Nanobody mutations against the Killer protein from Betaproteobacteria

This site sets two chemical demands side by side. Part of it is greasy, built from methionine, alanine, isoleucine, proline, leucine and tryptophan side chains. Close by sit acidic glutamates and an aspartate, along with loop backbone that can take part in hydrogen bonds. A binder has to cover the greasy part while answering the charge and polarity next to it.

The target is the Killer protein from Betaproteobacteria, and the sequence used may be only one domain of it. The binder is a nanobody, a single antibody domain that makes contact mainly through three loops, CDR1 to CDR3. Structures and outcomes alike were computed by a model, and nothing here was measured in a laboratory.

Target sequence: MVKTFRHKGLQKFFESGSLAGVQPHHAARLRMQLAALDTAQEIEDMSIPGFRLHPLKGREKGRWSIWVNGSWRLTFEFRDGDAYVLDYEDYH
Starting nanobody: QVQLQESGGGLVQPGGSLRLSCAASGRIRNVYFVSWFRQAPGKEREFVATARVKTGKKFYADSVQGRFTVSRDNAKNTVYLQMNSLKPEDTAVYYCAISVEDSPGRFKDYWGQGTQVTVSS

Backbone model:
Amino acid sequence: MVKTFRHKGLQKFFESGSLAGVQPHHAARLRMQLAALDTAQEIEDMSIPGFRLHPLKGREKGRWSIWVNGSWRLTFEFRDGDAYVLDYEDYH
Amino acid sequence: QVQLQESGGGLVQPGGSLRLSCAASGRIRNVYFVSWFRQAPGKEREFVATARVKTGKKFYADSVQGRFTVSRDNAKNTVYLQMNSLKPEDTAVYYCAISVEDSPGRFKDYWGQGTQVTVSS
Repeated sequence: MVKTFRHKGLQKFFESGSLAGVQPHHAARLRMQLAALDTAQEIEDMSIPGFRLHPLKGREKGRWSIWVNGSWRLTFEFRDGDAYVLDYEDYH
Repeated sequence: QVQLQESGGGLVQPGGSLRLSCAASGRIRNVYFVSWFRQAPGKEREFVATARVKTGKKFYADSVQGRFTVSRDNAKNTVYLQMNSLKPEDTAVYYCAISVEDSPGRFKDYWGQGTQVTVSS
């Protein structure tokens, strides 16, 4: 289940569908990615084609990344079927 | 090594139905997801449907929920997309895709060549 967020706009999008803090053209993609993450039991449940699931390194060690669109990523920690500290970042 | 072949596309009237097939060939191991994507002219490729191979759990894009069904025939190594109540907005090239674990924690995607679906009166 999705538990905690770093990104407040993403949190409001998840909780209410508000687009105020996210790129509007990402909405359909983010909704699907968050639904998959909310129901994931193991990290491999996020290996849907096109997500480019991979672990982060260095100071971001312990986090995972999936691709949203362009330079945008959704990042999170995942343990025991739960997702924590979700962020929505532009990696340009 | 792994090759995906879509079939079943074509021209159909609004409200009609089509069933797409995706046949996989080659040595297929550690498949995690089987998926359908589509790309309309001038638009980016978008997610349509996916199924987790291990559990059969399915996810659909909001725009196709309740109209499209993804399924597998395990014996034939074939993935299907049943498309009902088709709309002009469903017009696109439809792509089959799979995700495979090619090393621990690393996933590789394989994509088909696409099949055209046109919904028009």

Residues are counted sequentially along each chain. In the starting model, the nanobody's CDR1 and CDR3 lay over the target's Asp45 to Pro49 stretch, while CDR2 reached toward target residues Ala36, Thr39 and Glu42. In each round, mutations were made to the parent sequence, meaning the best design up to that point.

1. The first mutation was threonine 50 to isoleucine, in CDR2. Thr50 had rested against the target's Ile48. The change came out behind the parent in the prediction, so Thr50 was kept. Ile50 touched both Met32 and Ile48 of the target, but the nanobody's Arg52 gave up its salt bridges with target Glu42 and Asp45 for hydrogen bonds around Ala36 and Thr39, and Ser35 lost its contact with target Pro49. The bulkier side chain may have disturbed its neighbors more than its own contact was worth.

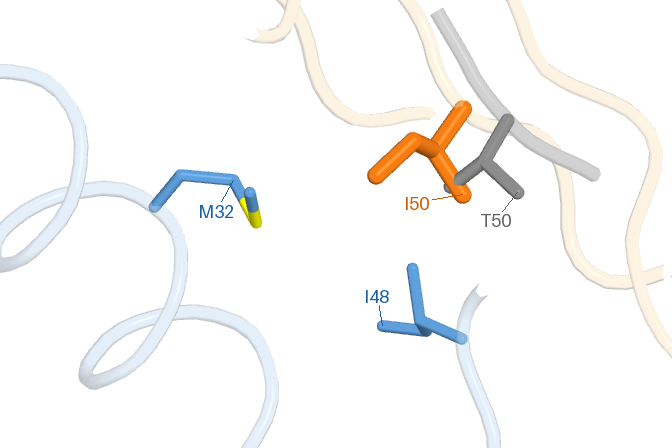
Threonine 50 to isoleucine, with the old side chain in gray, the new one in orange and the target's Met32 and Ile48 in blue. These views use one predicted model apiece and draw its polar contacts as dashes; the text counts only contacts that most of the models share.

2. Phenylalanine 59 to valine came next, at the edge of CDR2, where the aromatic ring had lain against the target's Ala36. This mutation was predicted to be strongly harmful, and the parent sequence stood. Val59 made no lasting contact with the target. Valine is probably too small to cover the greasy surface that the ring had reached.

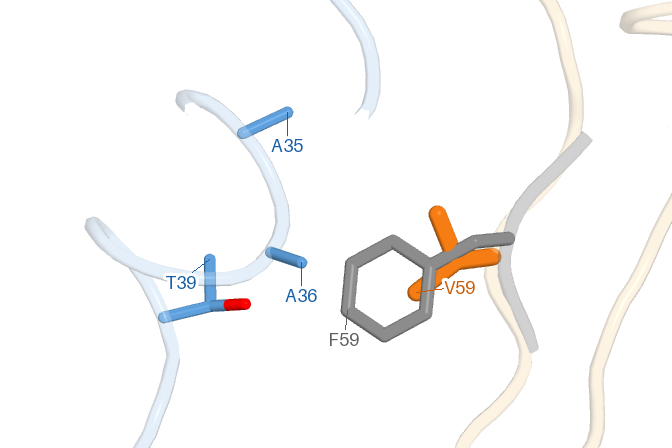
Phenylalanine 59 to valine, beside the target's Ala35, Ala36 and Thr39.

3. Two mutations were made together: tyrosine 32 to tryptophan in CDR1 and aspartate 109 to serine in CDR3. Tyr32 had leaned on the target's Glu44, while Asp109 had touched Pro49 and hydrogen-bonded to the backbone of Gly50. The pair was predicted to bind much worse, and neither was kept. The model could not place either new side chain reliably, so the contacts don't explain the drop or show which mutation caused it.

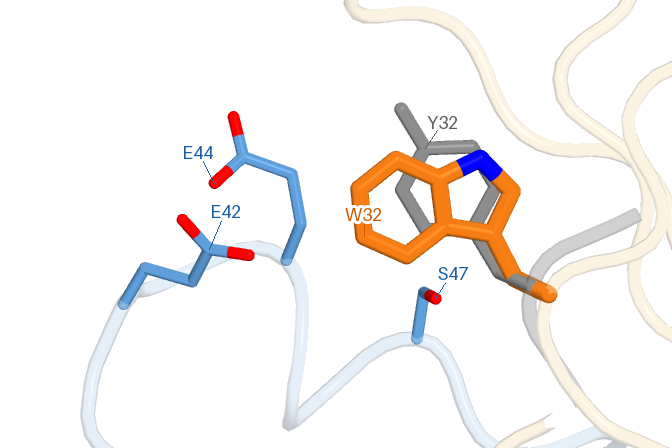
Tyrosine 32 to tryptophan, near the target's Glu42, Glu44 and Ser47.

4. Alanine 97 to glycine removed a single methyl group from CDR3, one that had sat against the target's Pro49. It came out behind in the prediction, and Ala97 stayed in the parent. Gly97 kept only a marginal contact with Pro49. Even one methyl seems to be useful greasy surface here.

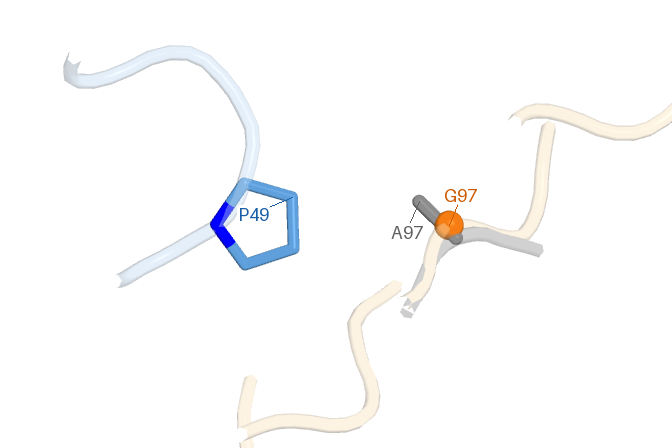
Alanine 97 to glycine, facing the target's Pro49.

5. Tyrosine 32 was changed again, this time to asparagine. In the parent, the tyrosine still lay against the target's Glu44. The asparagine version was predicted to bind better and became the new parent sequence. Asn32 formed a hydrogen bond with the target's Ser47. A compact polar side chain may suit this polar corner better than a large aromatic one.

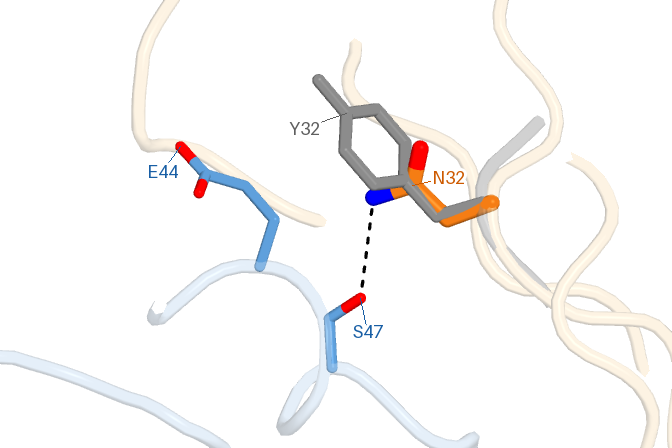
Tyrosine 32 to asparagine, beside the target's Glu44 and Ser47.

6. Phenylalanine 33 to tyrosine tested another CDR1 position, where the ring packed against the target's Asp45, Ser47 and Ile48. The mutation was predicted to be harmless, about level with the parent, and was not carried forward. Tyr33 kept those contacts, touched Pro49 as well, and hydrogen-bonded to the backbone of Asp45. The added hydroxyl evidently fits, but its extra bond seems to have brought little net gain.

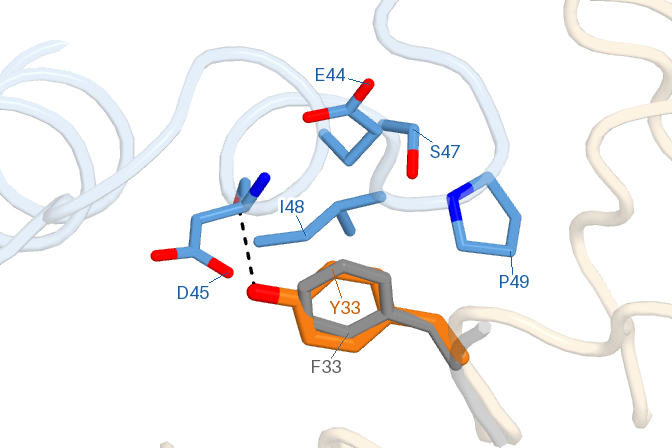
Phenylalanine 33 to tyrosine, with the target's Glu44, Asp45, Ser47, Ile48 and Pro49.

7. Aspartate 109 to glutamate kept the negative charge in CDR3 but lengthened the side chain. Asp109 had touched the target's Pro49 and hydrogen-bonded to the backbone of Gly50. The longer acid was predicted to bind worse, so aspartate remained. Glu109 made the same listed contacts, which therefore don't account for the loss. The extra length may simply fit less comfortably.

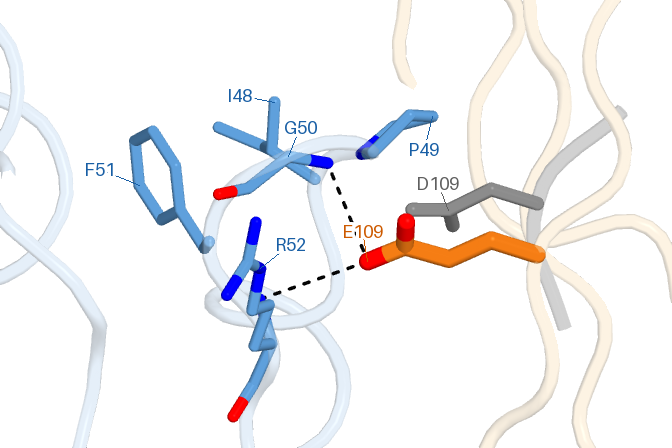
Aspartate 109 to glutamate, around the target's Ile48, Pro49, Gly50, Phe51 and Arg52.

8. This round paired glutamate 101 to arginine with phenylalanine 107 to asparagine, both in CDR3. Glu101 had sat near the target's Glu44, an unfavorable pairing of like charges, while Phe107 had covered Glu44, Ser47 and Leu53. Together the two came out roughly even with the parent, which was left unchanged. Arg101 formed a salt bridge with target Glu44, whereas Asn107 touched only Ser47. The gain in charge pairing may have offset the lost aromatic packing, though the two effects were never separated.

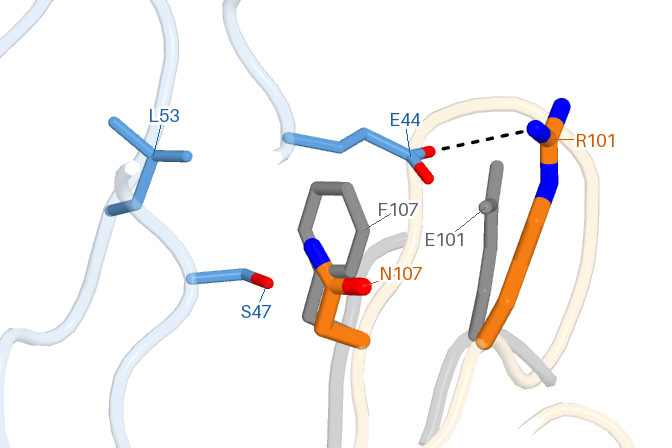
Glutamate 101 to arginine and phenylalanine 107 to asparagine, near the target's Glu44, Ser47 and Leu53.

9. Serine 99 to isoleucine placed a branched greasy side chain in CDR3. Ser99 had hydrogen-bonded to the backbone of the target's Ser47 and touched Pro49. The mutation was predicted to be severely harmful and was dropped. Ile99 actually touched more of the target, namely Ser47, Ile48 and Pro49, so the contact list does not explain the result. Its bulk may be the problem in this spot.

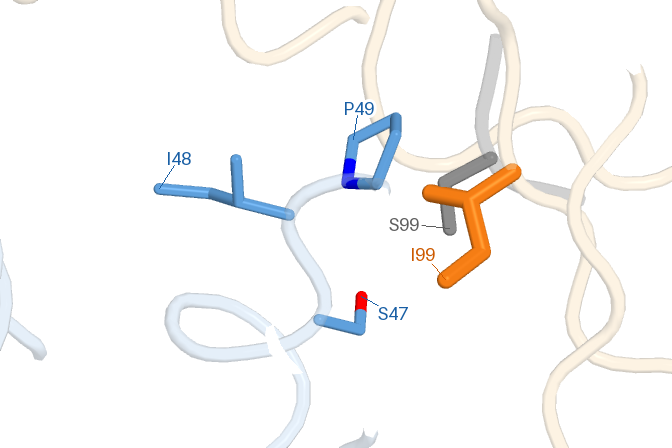
Serine 99 to isoleucine, against the target's Ser47, Ile48 and Pro49.

10. The same serine was then changed to glycine, again starting from its hydrogen bond to the Ser47 backbone and its contact with Pro49. This version came out ahead in the prediction and became the parent sequence. Gly99 gave up the hydrogen bond and only grazed Ser47 and Pro49. Since contacts were lost rather than gained, the likelier benefit is small size where the two chains meet closely.

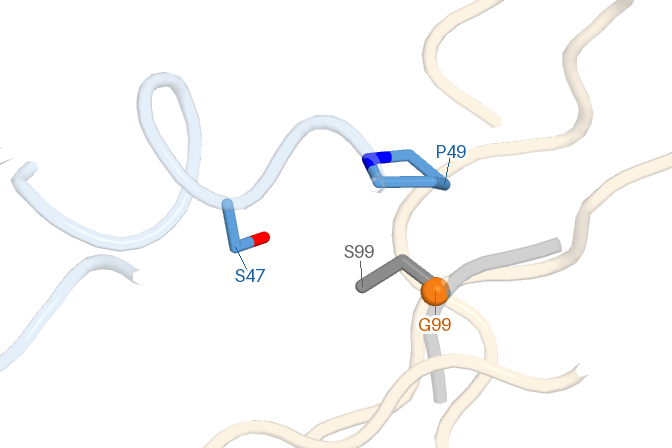
Serine 99 to glycine, beside the target's Ser47 and Pro49.

11. Phenylalanine 33 to proline replaced the CDR1 ring that covered the target's Asp45, Ser47, Ile48 and Pro49. It was predicted to bind far worse, and Phe33 was retained. Pro33 touched only Asp45. Elsewhere, the nanobody's Ser35 lost Pro49, its Thr50 lost Ile48 and its Glu44 lost a hydrogen bond to target Asn69, while Arg52 gained hydrogen bonds at Ala36 and Thr39. Proline probably offers too little surface to replace the aromatic ring.

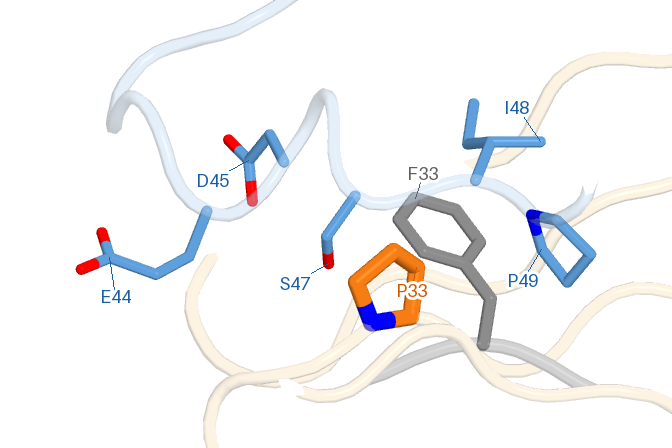
Phenylalanine 33 to proline, with the target's Glu44, Asp45, Ser47, Ile48 and Pro49.

12. Arginine 52 to glycine in CDR2 was combined with phenylalanine 107 to tryptophan in CDR3. Arg52 had formed salt bridges with the target's Glu42 and Asp45, and Phe107 had covered Glu44, Ser47 and Leu53. The pair was predicted to be very harmful, so the parent stood. Gly52 had no steady contact, while Trp107 held the same three residues as the phenylalanine. Losing a positive charge that faced two acids is a plausible cause, but this round alone cannot assign the blame.

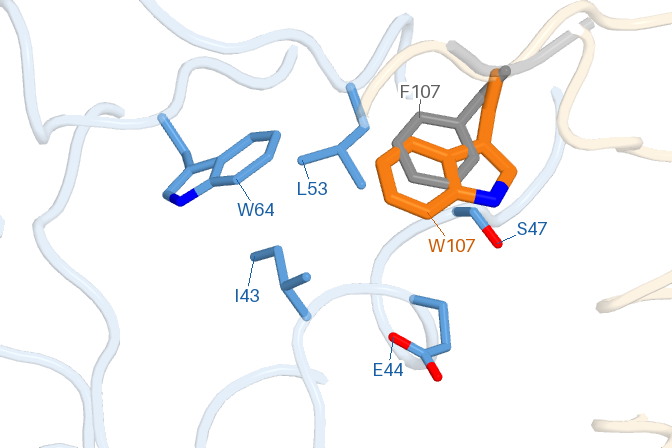
Phenylalanine 107 to tryptophan, among the target's Ile43, Glu44, Ser47, Leu53 and Trp64.

13. Threonine 50 to isoleucine was repeated on the updated parent, where Thr50 still touched the target's Ile48. Again it was predicted to bind worse, and threonine stayed. Ile50 also reached Ile48, but three nanobody neighbors lost contacts: Ser35 with target Pro49, Phe59 with Ala36, and Asp62 its salt bridge with Arg31. As before, the larger side chain may have upset the surrounding fit.

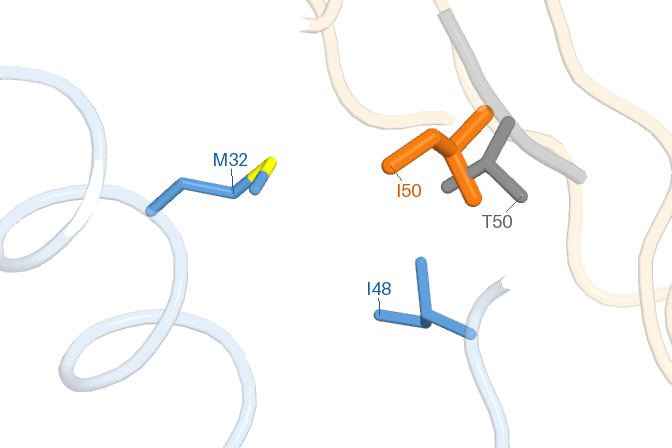
Threonine 50 to isoleucine in the updated parent, near the target's Met32 and Ile48.

14. Asparagine 32 to histidine revisited the CDR1 position that held a hydrogen bond to the target's Ser47. The swap was predicted to be neutral, and asparagine was kept. His32 lost that bond and lay against Glu44 instead. Both side chains are polar and moderate in size, which may be why the site accepted either.

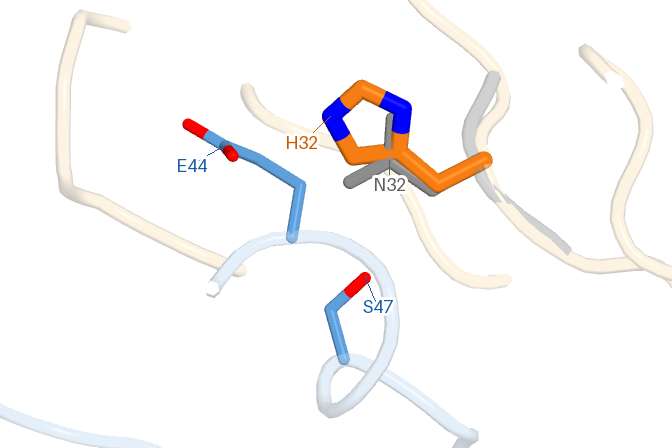
Asparagine 32 to histidine, beside the target's Glu44 and Ser47.

15. Phenylalanine 33 to histidine was joined by phenylalanine 107 to tryptophan. Phe33 had covered the target's Asp45, Ser47, Ile48 and Pro49, and Phe107 had covered Glu44, Ser47 and Leu53. The double mutant was predicted to bind better, and both mutations entered the parent sequence. His33 hydrogen-bonded to the backbone of Glu44 and Asp45 while still touching Asp45, Ser47 and Ile48; Trp107 held Ser47 and Leu53 and reached Trp64. Salt bridges from the nanobody's Lys54 and Asp62 were lost. A polar aromatic at 33 and a larger one at 107 may both suit the site, but their shares are unknown.

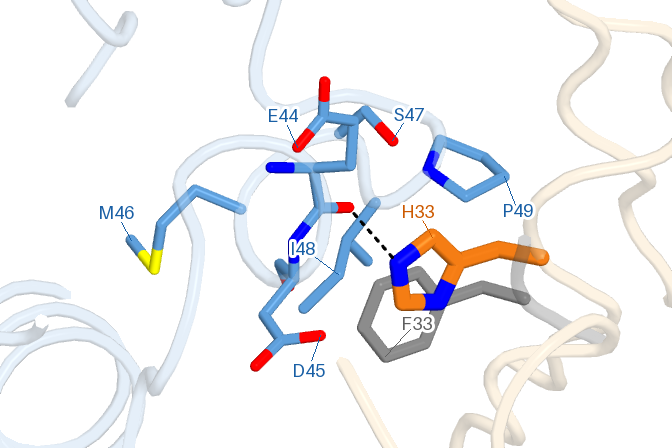
Phenylalanine 33 to histidine, with the target's Glu44, Asp45, Met46, Ser47, Ile48 and Pro49.

16. Phenylalanine 59 to tyrosine was paired with glycine 105 to glutamate in CDR3. Phe59 had covered the target's Met32, Ala35 and Ala36, while Gly105 had only skimmed Pro55. The combination came out behind in the prediction and was set aside. Tyr59 gained hydrogen bonds to Thr39 and the backbone of Ala36 but lost touch with Met32 and Ala35; Glu105 settled against Pro55 and Trp64. Reduced greasy coverage by residue 59 may have contributed, though the glutamate's part is unresolved.

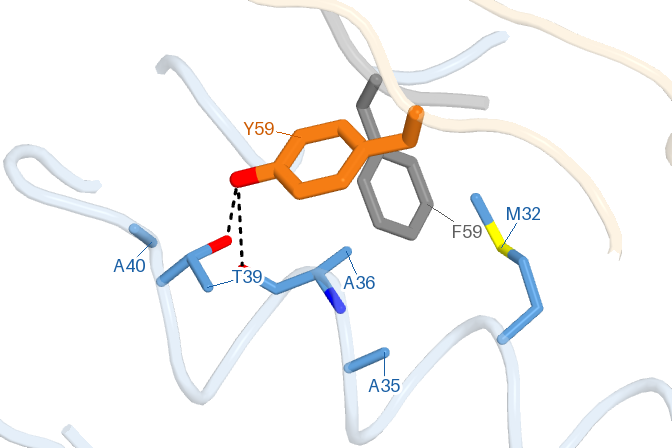
Phenylalanine 59 to tyrosine, with the target's Met32, Ala35, Ala36, Thr39 and Ala40.

17. Serine 35 to asparagine enlarged a CDR1 side chain resting against the target's Pro49. It was predicted to bind much worse, and serine remained. Asn35 still touched Pro49, but the nanobody's Phe47 and Thr50 both lost Ile48, and His33 exchanged its hydrogen bond to the Glu44 backbone for one to that of Ser47. The added size may have pushed neighboring residues out of place.

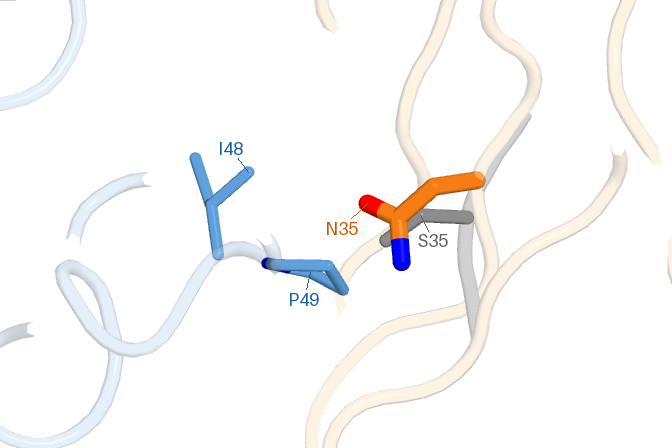
Serine 35 to asparagine, near the target's Ile48 and Pro49.

18. Histidine 33 to tryptophan was tried with tryptophan 107 back to phenylalanine. His33 had hydrogen-bonded to the backbone of the target's Glu44 and Asp45 and covered Asp45, Ser47 and Ile48; Trp107 had covered Ser47, Leu53 and Trp64. The pair was predicted to be harmful, so the parent was unchanged. Trp33 added Pro49 but kept only the Glu44 backbone bond, while Phe107 lost Trp64 and regained Glu44. Less polar bonding at 33 and a smaller ring at 107 could each have played a part.

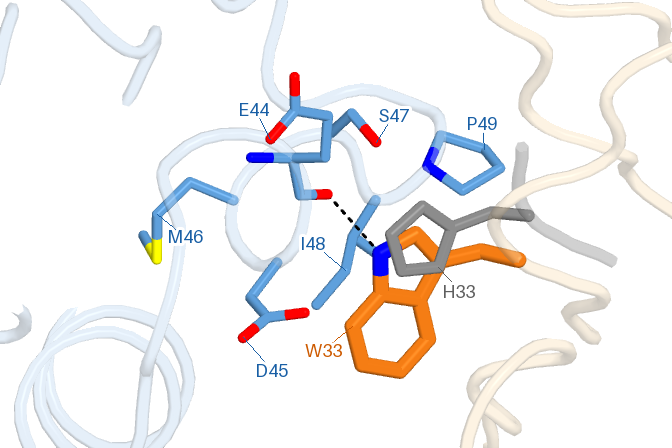
Histidine 33 to tryptophan, with the target's Glu44, Asp45, Met46, Ser47, Ile48 and Pro49.

19. Histidine 33 to lysine exchanged the ring, with its backbone hydrogen bonds to target Glu44 and Asp45 and its packing on Asp45, Ser47 and Ile48, for a flexible charged chain. The mutation was predicted to be highly harmful and was rejected. Lys33 could not be placed with any certainty, so its contacts offer no firm explanation. Losing the aromatic ring may matter more than gaining a positive charge near the acids.

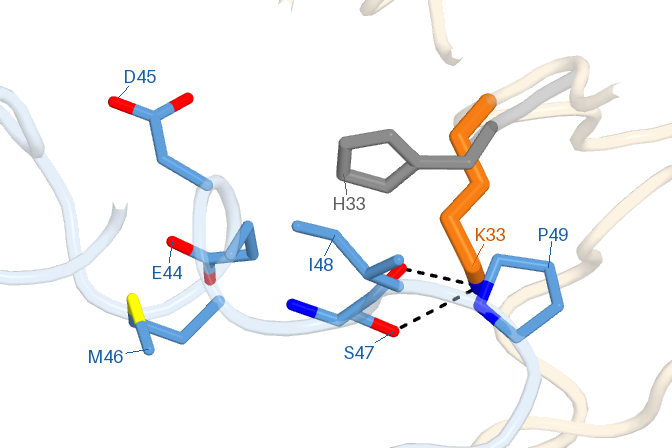
Histidine 33 to lysine, around the target's Glu44, Asp45, Met46, Ser47, Ile48 and Pro49.

The overall best was therefore the parent set in round 15. It differs from the starting nanobody by asparagine 32, histidine 33, glycine 99 and tryptophan 107, and it is predicted to bind far better than the start.

Final nanobody: QVQLQESGGGLVQPGGSLRLSCAASGRIRNVNHVSWFRQAPGKEREFVATARVKTGKKFYADSVQGRFTVSRDNAKNTVYLQMNSLKPEDTAVYYCAIGVEDSPGRWKDYWGQGTQVTVSS

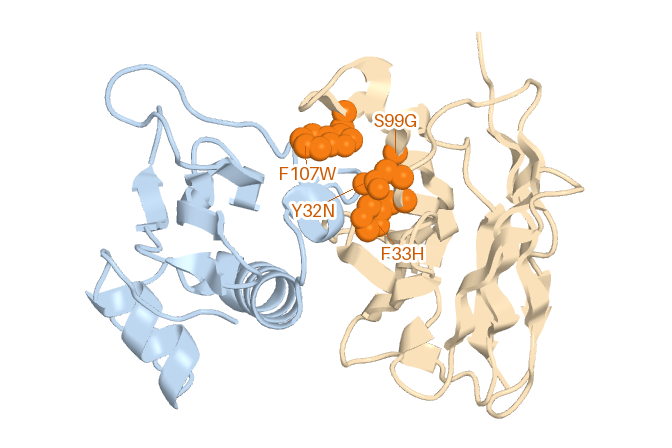
The whole final complex, with the target in pale blue, the nanobody in pale orange and the side chains that differ from the start as orange spheres.

What this target wants from a binder

The predictions favor a ring at nanobody position 33, set against the target's Asp45, Ser47 and Ile48. Phenylalanine and tyrosine were about equal there, and histidine was part of a better pair, whereas proline and lysine did badly. Position 107 also appears to suit a large aromatic that covers Ser47 and Leu53 and can reach Trp64, although tryptophan was never tested alone. Position 59 favors phenylalanine over the target's Met32, Ala35 and Ala36. Valine was much worse there, and tyrosine was tested only alongside another mutation.

Next to the target's Glu44 and Ser47, position 32 favors a moderate polar side chain, with asparagine and histidine nearly equal. Arginine 52 is worth keeping opposite the acidic Glu42 and Asp45, though its removal was never tested by itself.

Where the chains meet closely, small changes in size mattered. The predictions favor glycine at 99, alanine at 97, serine at 35, threonine at 50 and aspartate at 109. Bulk is best avoided at 99, 35 and 50, even when it adds greasy contact, and so is lengthening the acid at 109. Trimming is not a general rule either, since alanine 97 to glycine was predicted to be harmful. At this site, how well a side chain fits seems to count for more than how many target residues it touches.